Scientist: The target is a bacterial IS200/IS605 family transposase.

Target sequence: MKKKFATKGRSVSGLKAHLVLTTKYRCKVFTSDMLNELHDIFADLMEKWDGDLVEFNGEADHIHLLFQYHPDVPLSNLVNNLKSVSSRKLRQQFSEELDKIYSKNVVWNSSYFIASCGGVTINQLKKYIENQDRPAG

Starting minibinder: DDDDEEMLVIVTIILYLIYIFVKRKDKKKLEKFFKFLKENGVDVEIKASSEEEYETMVLIPLKVSLKLQ

Backbone model:
Amino acid sequence: MKKKFATKGRSVSGLKAHLVLTTKYRCKVFTSDMLNELHDIFADLMEKWDGDLVEFNGEADHIHLLFQYHPDVPLSNLVNNLKSVSSRKLRQQFSEELDKIYSKNVVWNSSYFIASCGGVTINQLKKYIENQDRPAG
Amino acid sequence: DDDDEEMLVIVTIILYLIYIFVKRKDKKKLEKFFKFLKENGVDVEIKASSEEEYETMVLIPLKVSLKLQ
Repeated sequence: MKKKFATKGRSVSGLKAHLVLTTKYRCKVFTSDMLNELHDIFADLMEKWDGDLVEFNGEADHIHLLFQYHPDVPLSNLVNNLKSVSSRKLRQQFSEELDKIYSKNVVWNSSYFIASCGGVTINQLKKYIENQDRPAG
Repeated sequence: DDDDEEMLVIVTIILYLIYIFVKRKDKKKLEKFFKFLKENGVDVEIKASSEEEYETMVLIPLKVSLKLQ
């Protein structure tokens, strides 16, 4: 299968992002029911952004999303939307549980990690590492 | 399949290098590496309010990426 669409069209099937979000204060907040709801929320949000949720994994204090997204979307805007909407929708369904843990309307830590990998190769990274070590530090 | 596995290795190497530069407090190497990444189509954003949080925001995804392998 050739990857023609990744180089020509508006569809960018090769652009994937890894997002890690943590709960506020790293509290062990998420139950299985909450994670199942978050999975559905993020799948719907990715569709709204014309992307696709590829993988969702969660533990009690963090989640990991792997998703495809449109390159015209600033990643920071996407992250802010994902955090804002998911926090609101999760609290609509689990307010009693969340209010026992948090005194404010908050779920997510302000800190996050996101990476979108497009063009770097292992060989380019090897060369970068070799050039870093040229002058012994 | 091979592309996905290679991508995961790439992400792991990137995170490991970022982690090393952060632990060594080598701001110049970190900035240079982010510039290299951006020039090659890799966008990495780490939002943190302290050096300790920054280190954590690199370590968690590094652990996640190692688990997925």

Colleague: Every structure and outcome here is a computed prediction, not a laboratory measurement.

Scientist: What do the binder substitutions E6->Y and F33->Y do?

Colleague: Binding is expected to stay about the same, so neither is kept. Y6 still touches target I122 and adds a hydrogen bond to its backbone. Y33 holds on to target Y128 but loses L125, so gains and losses may cancel.

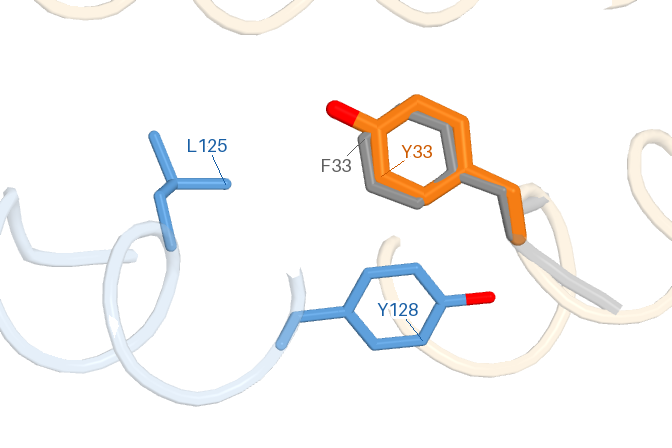
F33->Y is shown with the old side chain gray, the new one orange, and target L125 and Y128 blue. Dashes in these pictures mark polar contacts in a single prediction; a bond that most other predictions lack is treated as absent in the text.

Scientist: What about V9->I with F36->W?

Colleague: This mutant is expected to be a stronger binder and becomes the best design so far. In the binder's first helix, I9 meets target I122 as valine did. In its second, W36 retains target V120, Q124 and Y128 and also reaches L125. The larger ring plausibly covers more of this hydrophobic patch, though either substitution could be responsible.

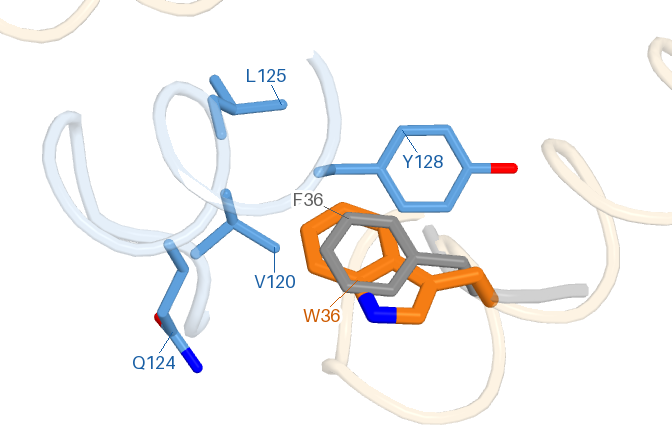
F36->W is shown with target V120, Q124, L125 and Y128.

Scientist: Building on that, what about I9->L and I46->L?

Colleague: A much weaker binder is expected, so both isoleucines stay. L9 still meets target I122, and L46, on the binder's strand, still meets target F113. The contacts don't explain the drop. Leucine branches differently and favors strands less, which might matter at 46.

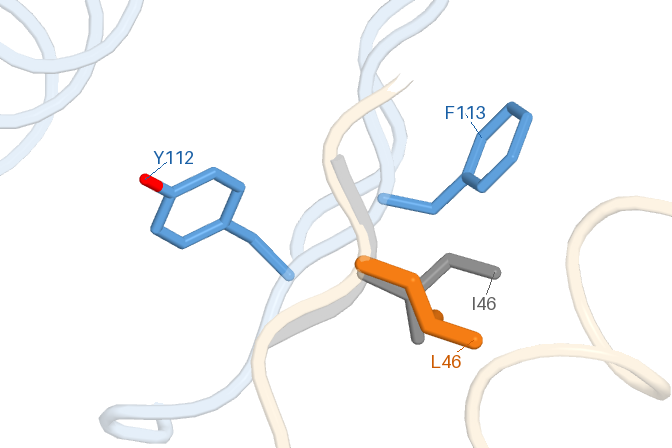
I46->L appears beside target Y112 and F113.

Scientist: And E45->H, on the same strand?

Colleague: Predicted binding is essentially unchanged, and E45 stays. Histidine gives up the hydrogen bond to target Y112 but still lies against that ring, and adds side-chain contact with target I114 while preserving the backbone pairing. It looks like an even trade.

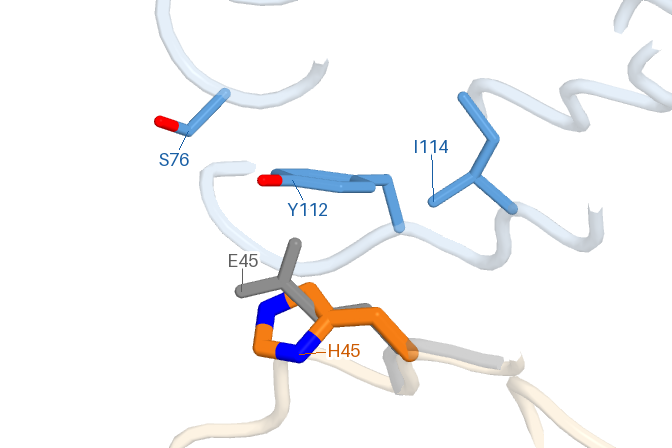
E45->H is shown with target S76, Y112 and I114.

Scientist: How does L15->V fare in the first helix?

Colleague: It is expected to bind about as well, and isn't adopted. Valine touches target F113 just as leucine does, so a smaller hydrophobic side chain seems sufficient here.

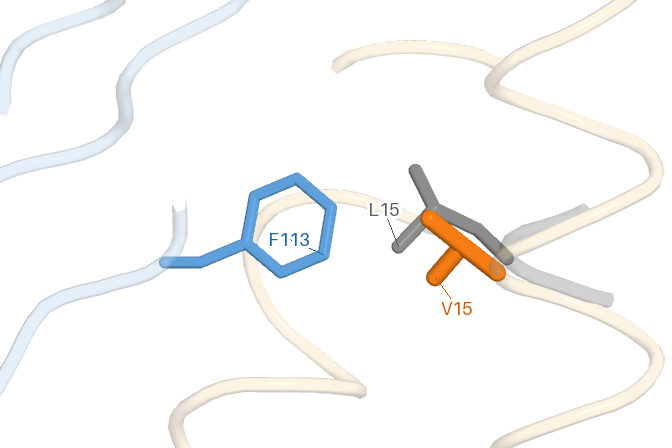
L15->V appears next to target F113.

Scientist: What happens with L68->F in the third helix?

Colleague: That is expected to be a weaker binder, so L68 remains. Leucine only grazes target E55, N57 and H64, whereas phenylalanine rests against them. More contact isn't automatically useful, and a wholly nonpolar ring may suit this polar patch poorly.

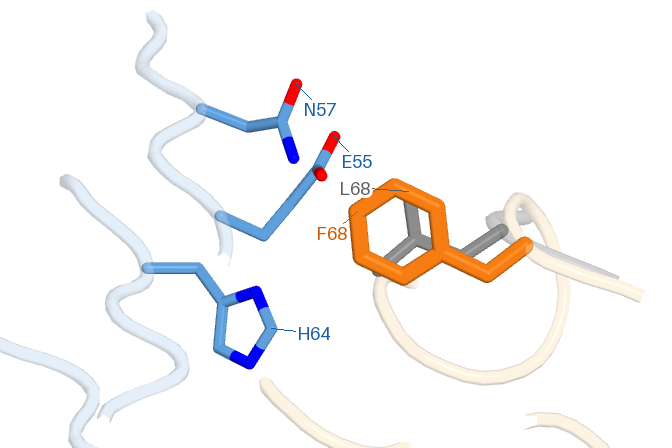
L68->F is shown with target E55, N57 and H64.

Scientist: And L15->T together with A48->K?

Colleague: The pair is expected to make a much weaker binder and is dropped. T15 still touches target F113, and loop residue 48 hardly reaches target S111 before or after. Elsewhere, binder F33 loses target L125. Since the similarly sized valine is tolerated at 15, threonine's polarity may be the problem, but the lysine could also contribute.

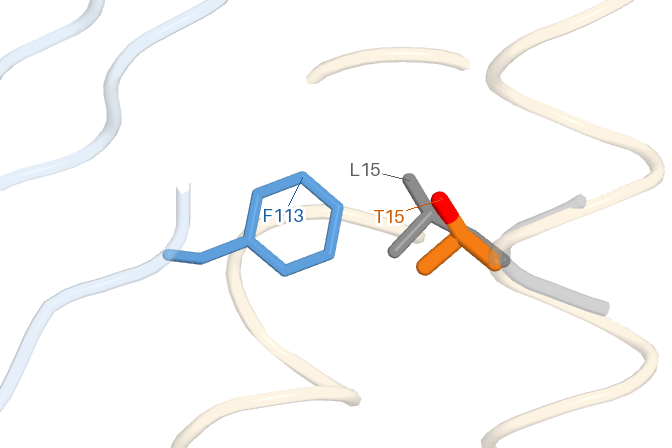
L15->T appears beside target F113.

Scientist: What does P61->A do in the third helix?

Colleague: It is expected to give a much stronger binder, now the best design so far. Proline touches target V20 and F113, while alanine keeps only F113, so local contacts don't explain the gain. Farther off, binder D1 gains a salt bridge to target K16, and binder D4 settles against target K16 and L66. Proline disrupts helical hydrogen bonding, so alanine may let the helix form and sit better.

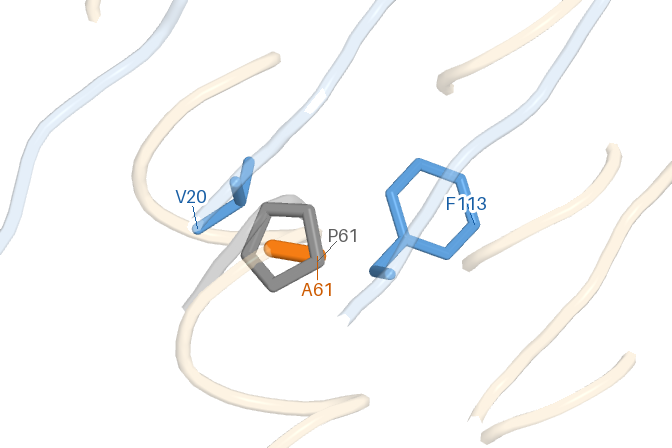
P61->A is shown with target V20 and F113.

Scientist: With A61 in place, what about V42->I and M57->F?

Colleague: This mutant is expected to be a much weaker binder, and neither change is kept. Strand residue 42 still meets target C117 and V120, and third-helix residue 57 still meets target V20, T22 and S111 through F113. However, binder D1 and D4 lose contacts with target K16. Extra bulk in already filled sites may shift the binder.

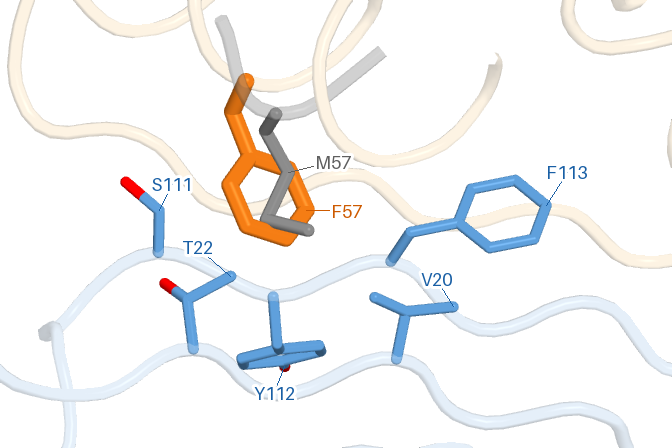
M57->F appears among target V20, T22, S111, Y112 and F113.

Scientist: How about K32->Y in the second helix?

Colleague: No real change in binding is predicted, so K32 stays. Tyrosine leans against target Y128, which lysine only brushes, but the binder's first helix loses contacts with target K16 and S116, perhaps offsetting that.

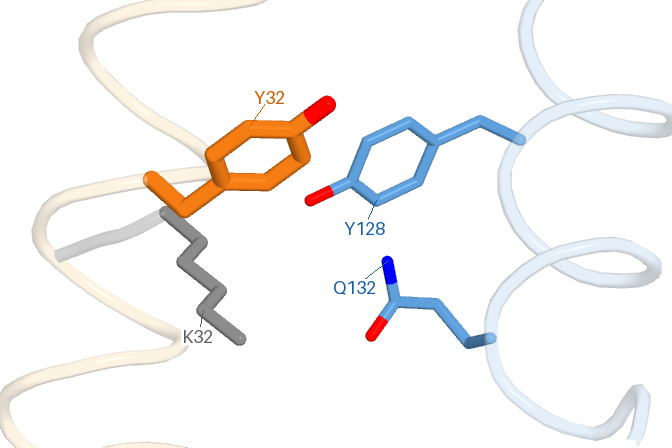
K32->Y is shown with target Y128 and Q132.

Scientist: And F33->L with K47->H?

Colleague: A comparable binder is expected, and the pair is set aside. L33 keeps target Y128 but loses L125. On the strand, H47 adds a hydrogen bond to target Y112 while binder E45 loses its own, so that residue effectively swaps partners.

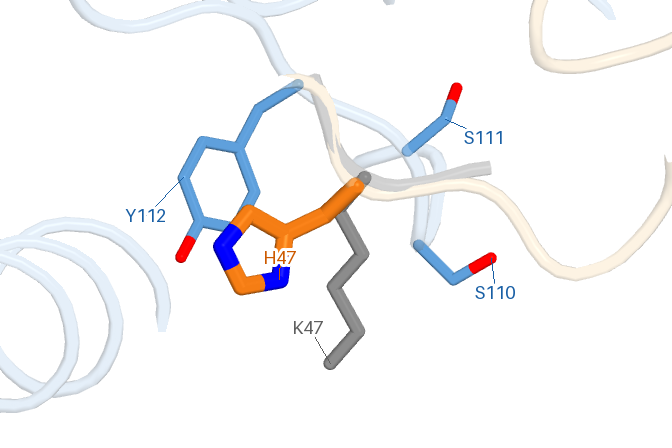
K47->H appears beside target S110, S111 and Y112.

Scientist: What comes of E6->D and L68->Y?

Colleague: Expected binding is about level, so neither carries forward. The shorter D6 nearly loses target I122. Y68 keeps leucine's contacts with target N57 and H64 and adds a hydrogen bond to H62. Its hydroxyl may suit this polar patch better than phenylalanine's bare ring, though the accompanying substitution and the newer A61 cloud that comparison.

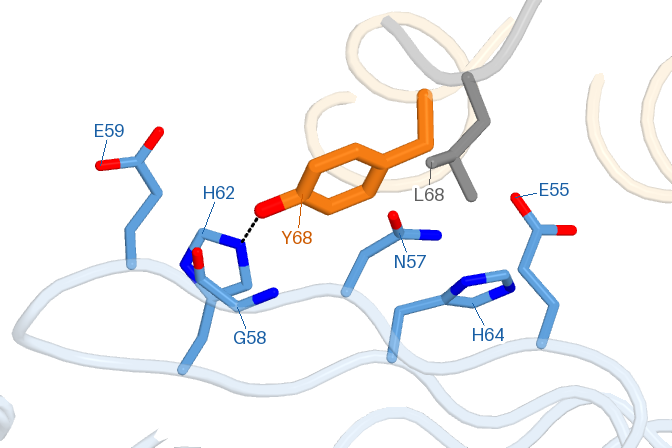
L68->Y is shown with target residues including N57, H62 and H64.

Scientist: What about D43->N on the strand?

Colleague: It is predicted to bind much as before, and D43 stays. Either residue pairs with target S116 through the backbone, which probably explains why the charge matters little.

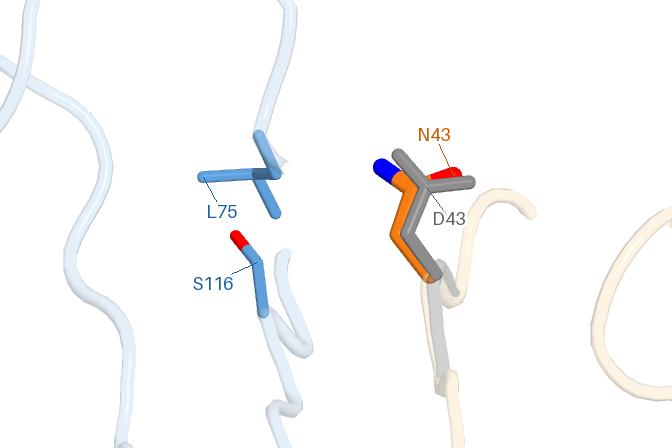
D43->N appears with target L75 and S116.

Scientist: And K47->M?

Colleague: The expectation is an equally good binder, so K47 is retained. Methionine preserves both the backbone hydrogen bond and the side-chain contact with target Y112, suggesting that lysine's charge is dispensable.

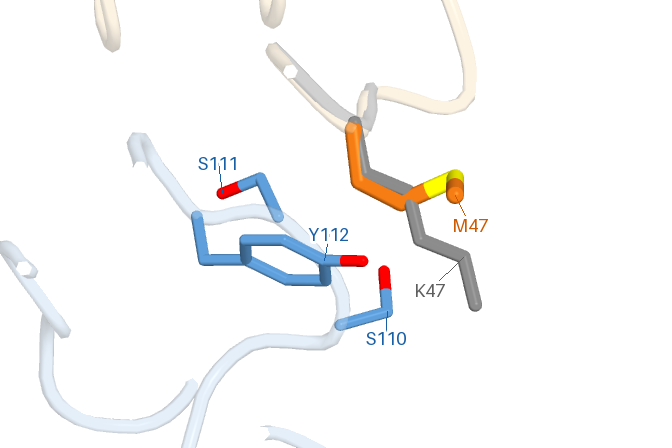
K47->M is shown with target S110, S111 and Y112.

Scientist: How do L8->D and E45->D fare?

Colleague: Together they are expected to give a much weaker binder and are discarded. D8 hydrogen bonds to target H18, which leucine scarcely reaches, but nearby binder V11 loses target F113. D45 keeps its hydrogen bonds yet no longer lies against target Y112. A charge in a hydrophobic stretch of the first helix, reduced cover on Y112, or both could be costly.

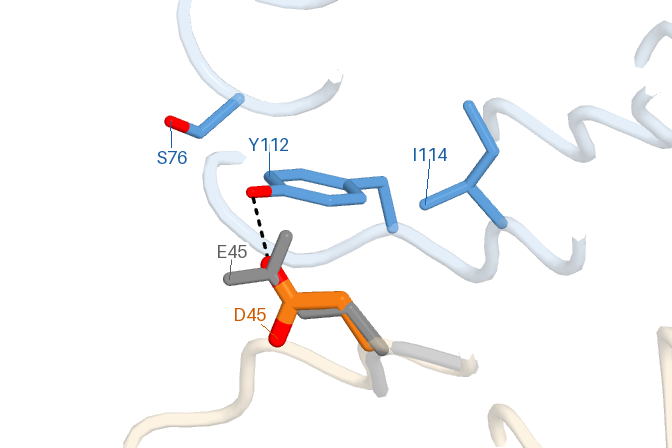
E45->D appears with target S76, Y112 and I114.

Scientist: What about M7->W with F33->E?

Colleague: That mutant is expected to be a far weaker binder, so M7 and F33 remain. In the first helix, flexible methionine spans target K16, A17, H18, S116 and C117, whereas rigid tryptophan reaches only A115 through C117. E33 retains a backbone hydrogen bond to target Y128 but loses the hydrophobic contact with L125 and Y128. Either loss could account for the result.

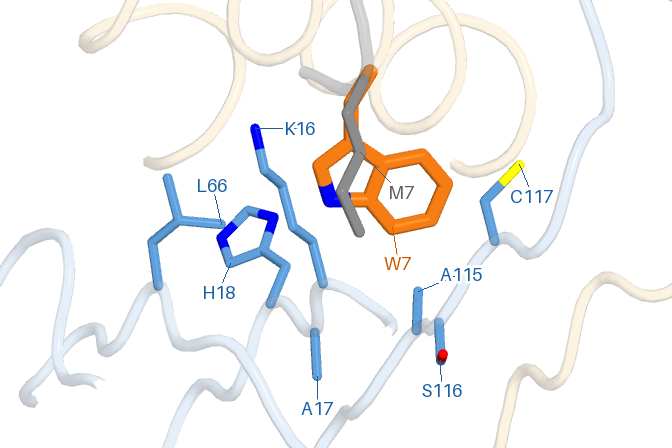
M7->W is shown with target K16 through H18, L66, and A115 through C117.

Scientist: And V64->A in the third helix?

Colleague: A much weaker binder is expected, and valine stays. Alanine still touches target H64, but the binder's first helix loses contacts with target K16 and S116. Those also vanish with K32->Y at no evident cost, so they are an incomplete explanation. Valine's bulk may help seat the third helix.

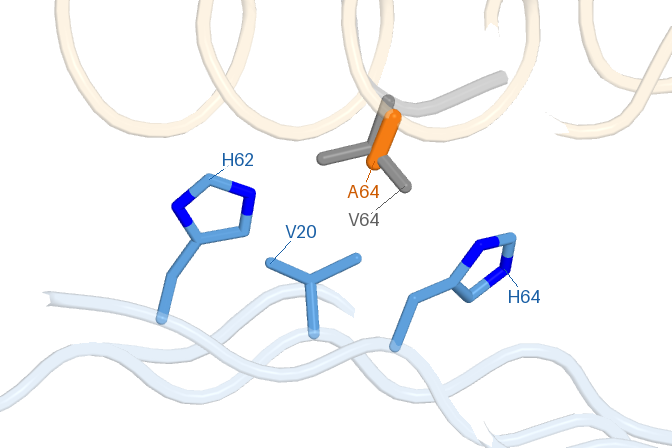
V64->A appears beside target V20, H62 and H64.

Scientist: What do E45->I and I60->T do?

Colleague: This is expected to be a stronger binder and becomes the best design so far. I45 gives up the hydrogen bond to target Y112 but lies against both Y112 and I114, with its backbone pairing intact. In the third helix, T60 replaces isoleucine's contacts with target T22 and R26 with a hydrogen bond to R26. Isoleucine suits a strand and a hydroxyl suits arginine, but neither substitution can take sole credit, especially as histidine at 45 also reaches I114 without benefit.

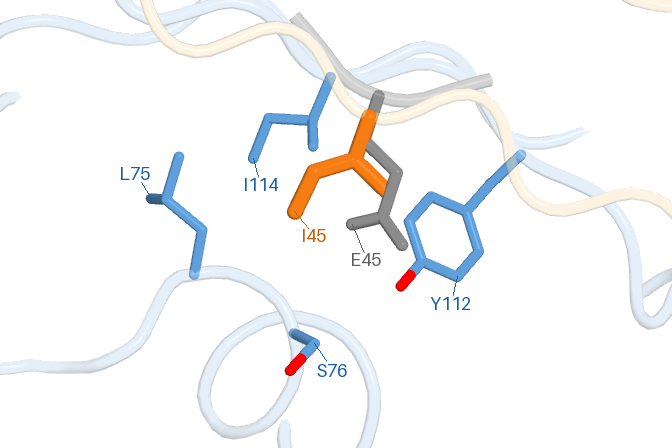
E45->I is shown with target L75, S76, Y112 and I114.

Scientist: Which design is best overall?

Colleague: The one carrying V9->I, F36->W, E45->I, I60->T and P61->A. It is expected to be a much stronger binder than the start, and its interface is predicted with confidence.

Final sequence: DDDDEEMLIIVTIILYLIYIFVKRKDKKKLEKFFKWLKENGVDVIIKASSEEEYETMVLTALKVSLKLQ

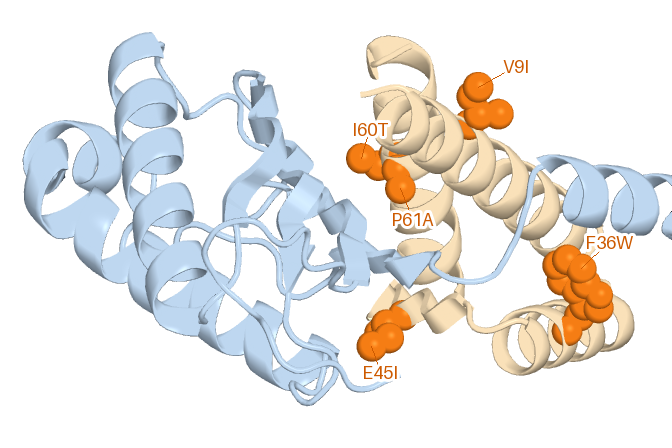
The whole final complex is shown with the target pale blue, the binder pale orange, and side chains that differ from the start as orange spheres.

Scientist: So what does this target want from a binder?

Colleague: The predictions favor hydrophobic cover over target V120, I122, L125 and Y128, supplied by binder I9, I10, F33 and W36, with tyrosine or leucine tolerated at 33. They also favor a strand that pairs its backbone with target Y112, I114 and S116 and carries isoleucines at binder 45 and 46. The charges at 43 and 47 seem optional.

In the binder's third helix, the clearest preferences are alanine over proline at 61 and valine over alanine at 64. The favored design also has a small polar residue at 60 facing target R26, flexible methionines at binder 7 and 57, and a nonpolar residue at 15 against target F113.

The predictions argue against phenylalanine at binder 68. Less certainly, because these changes come in pairs, they discourage large rings at 7 and 57, acids at 8 and 33, threonine at 15, and leucine at 9 or 46. An added contact or hydrogen bond is often not enough to improve predicted binding, so each side chain should suit both its own backbone and the target surface it faces.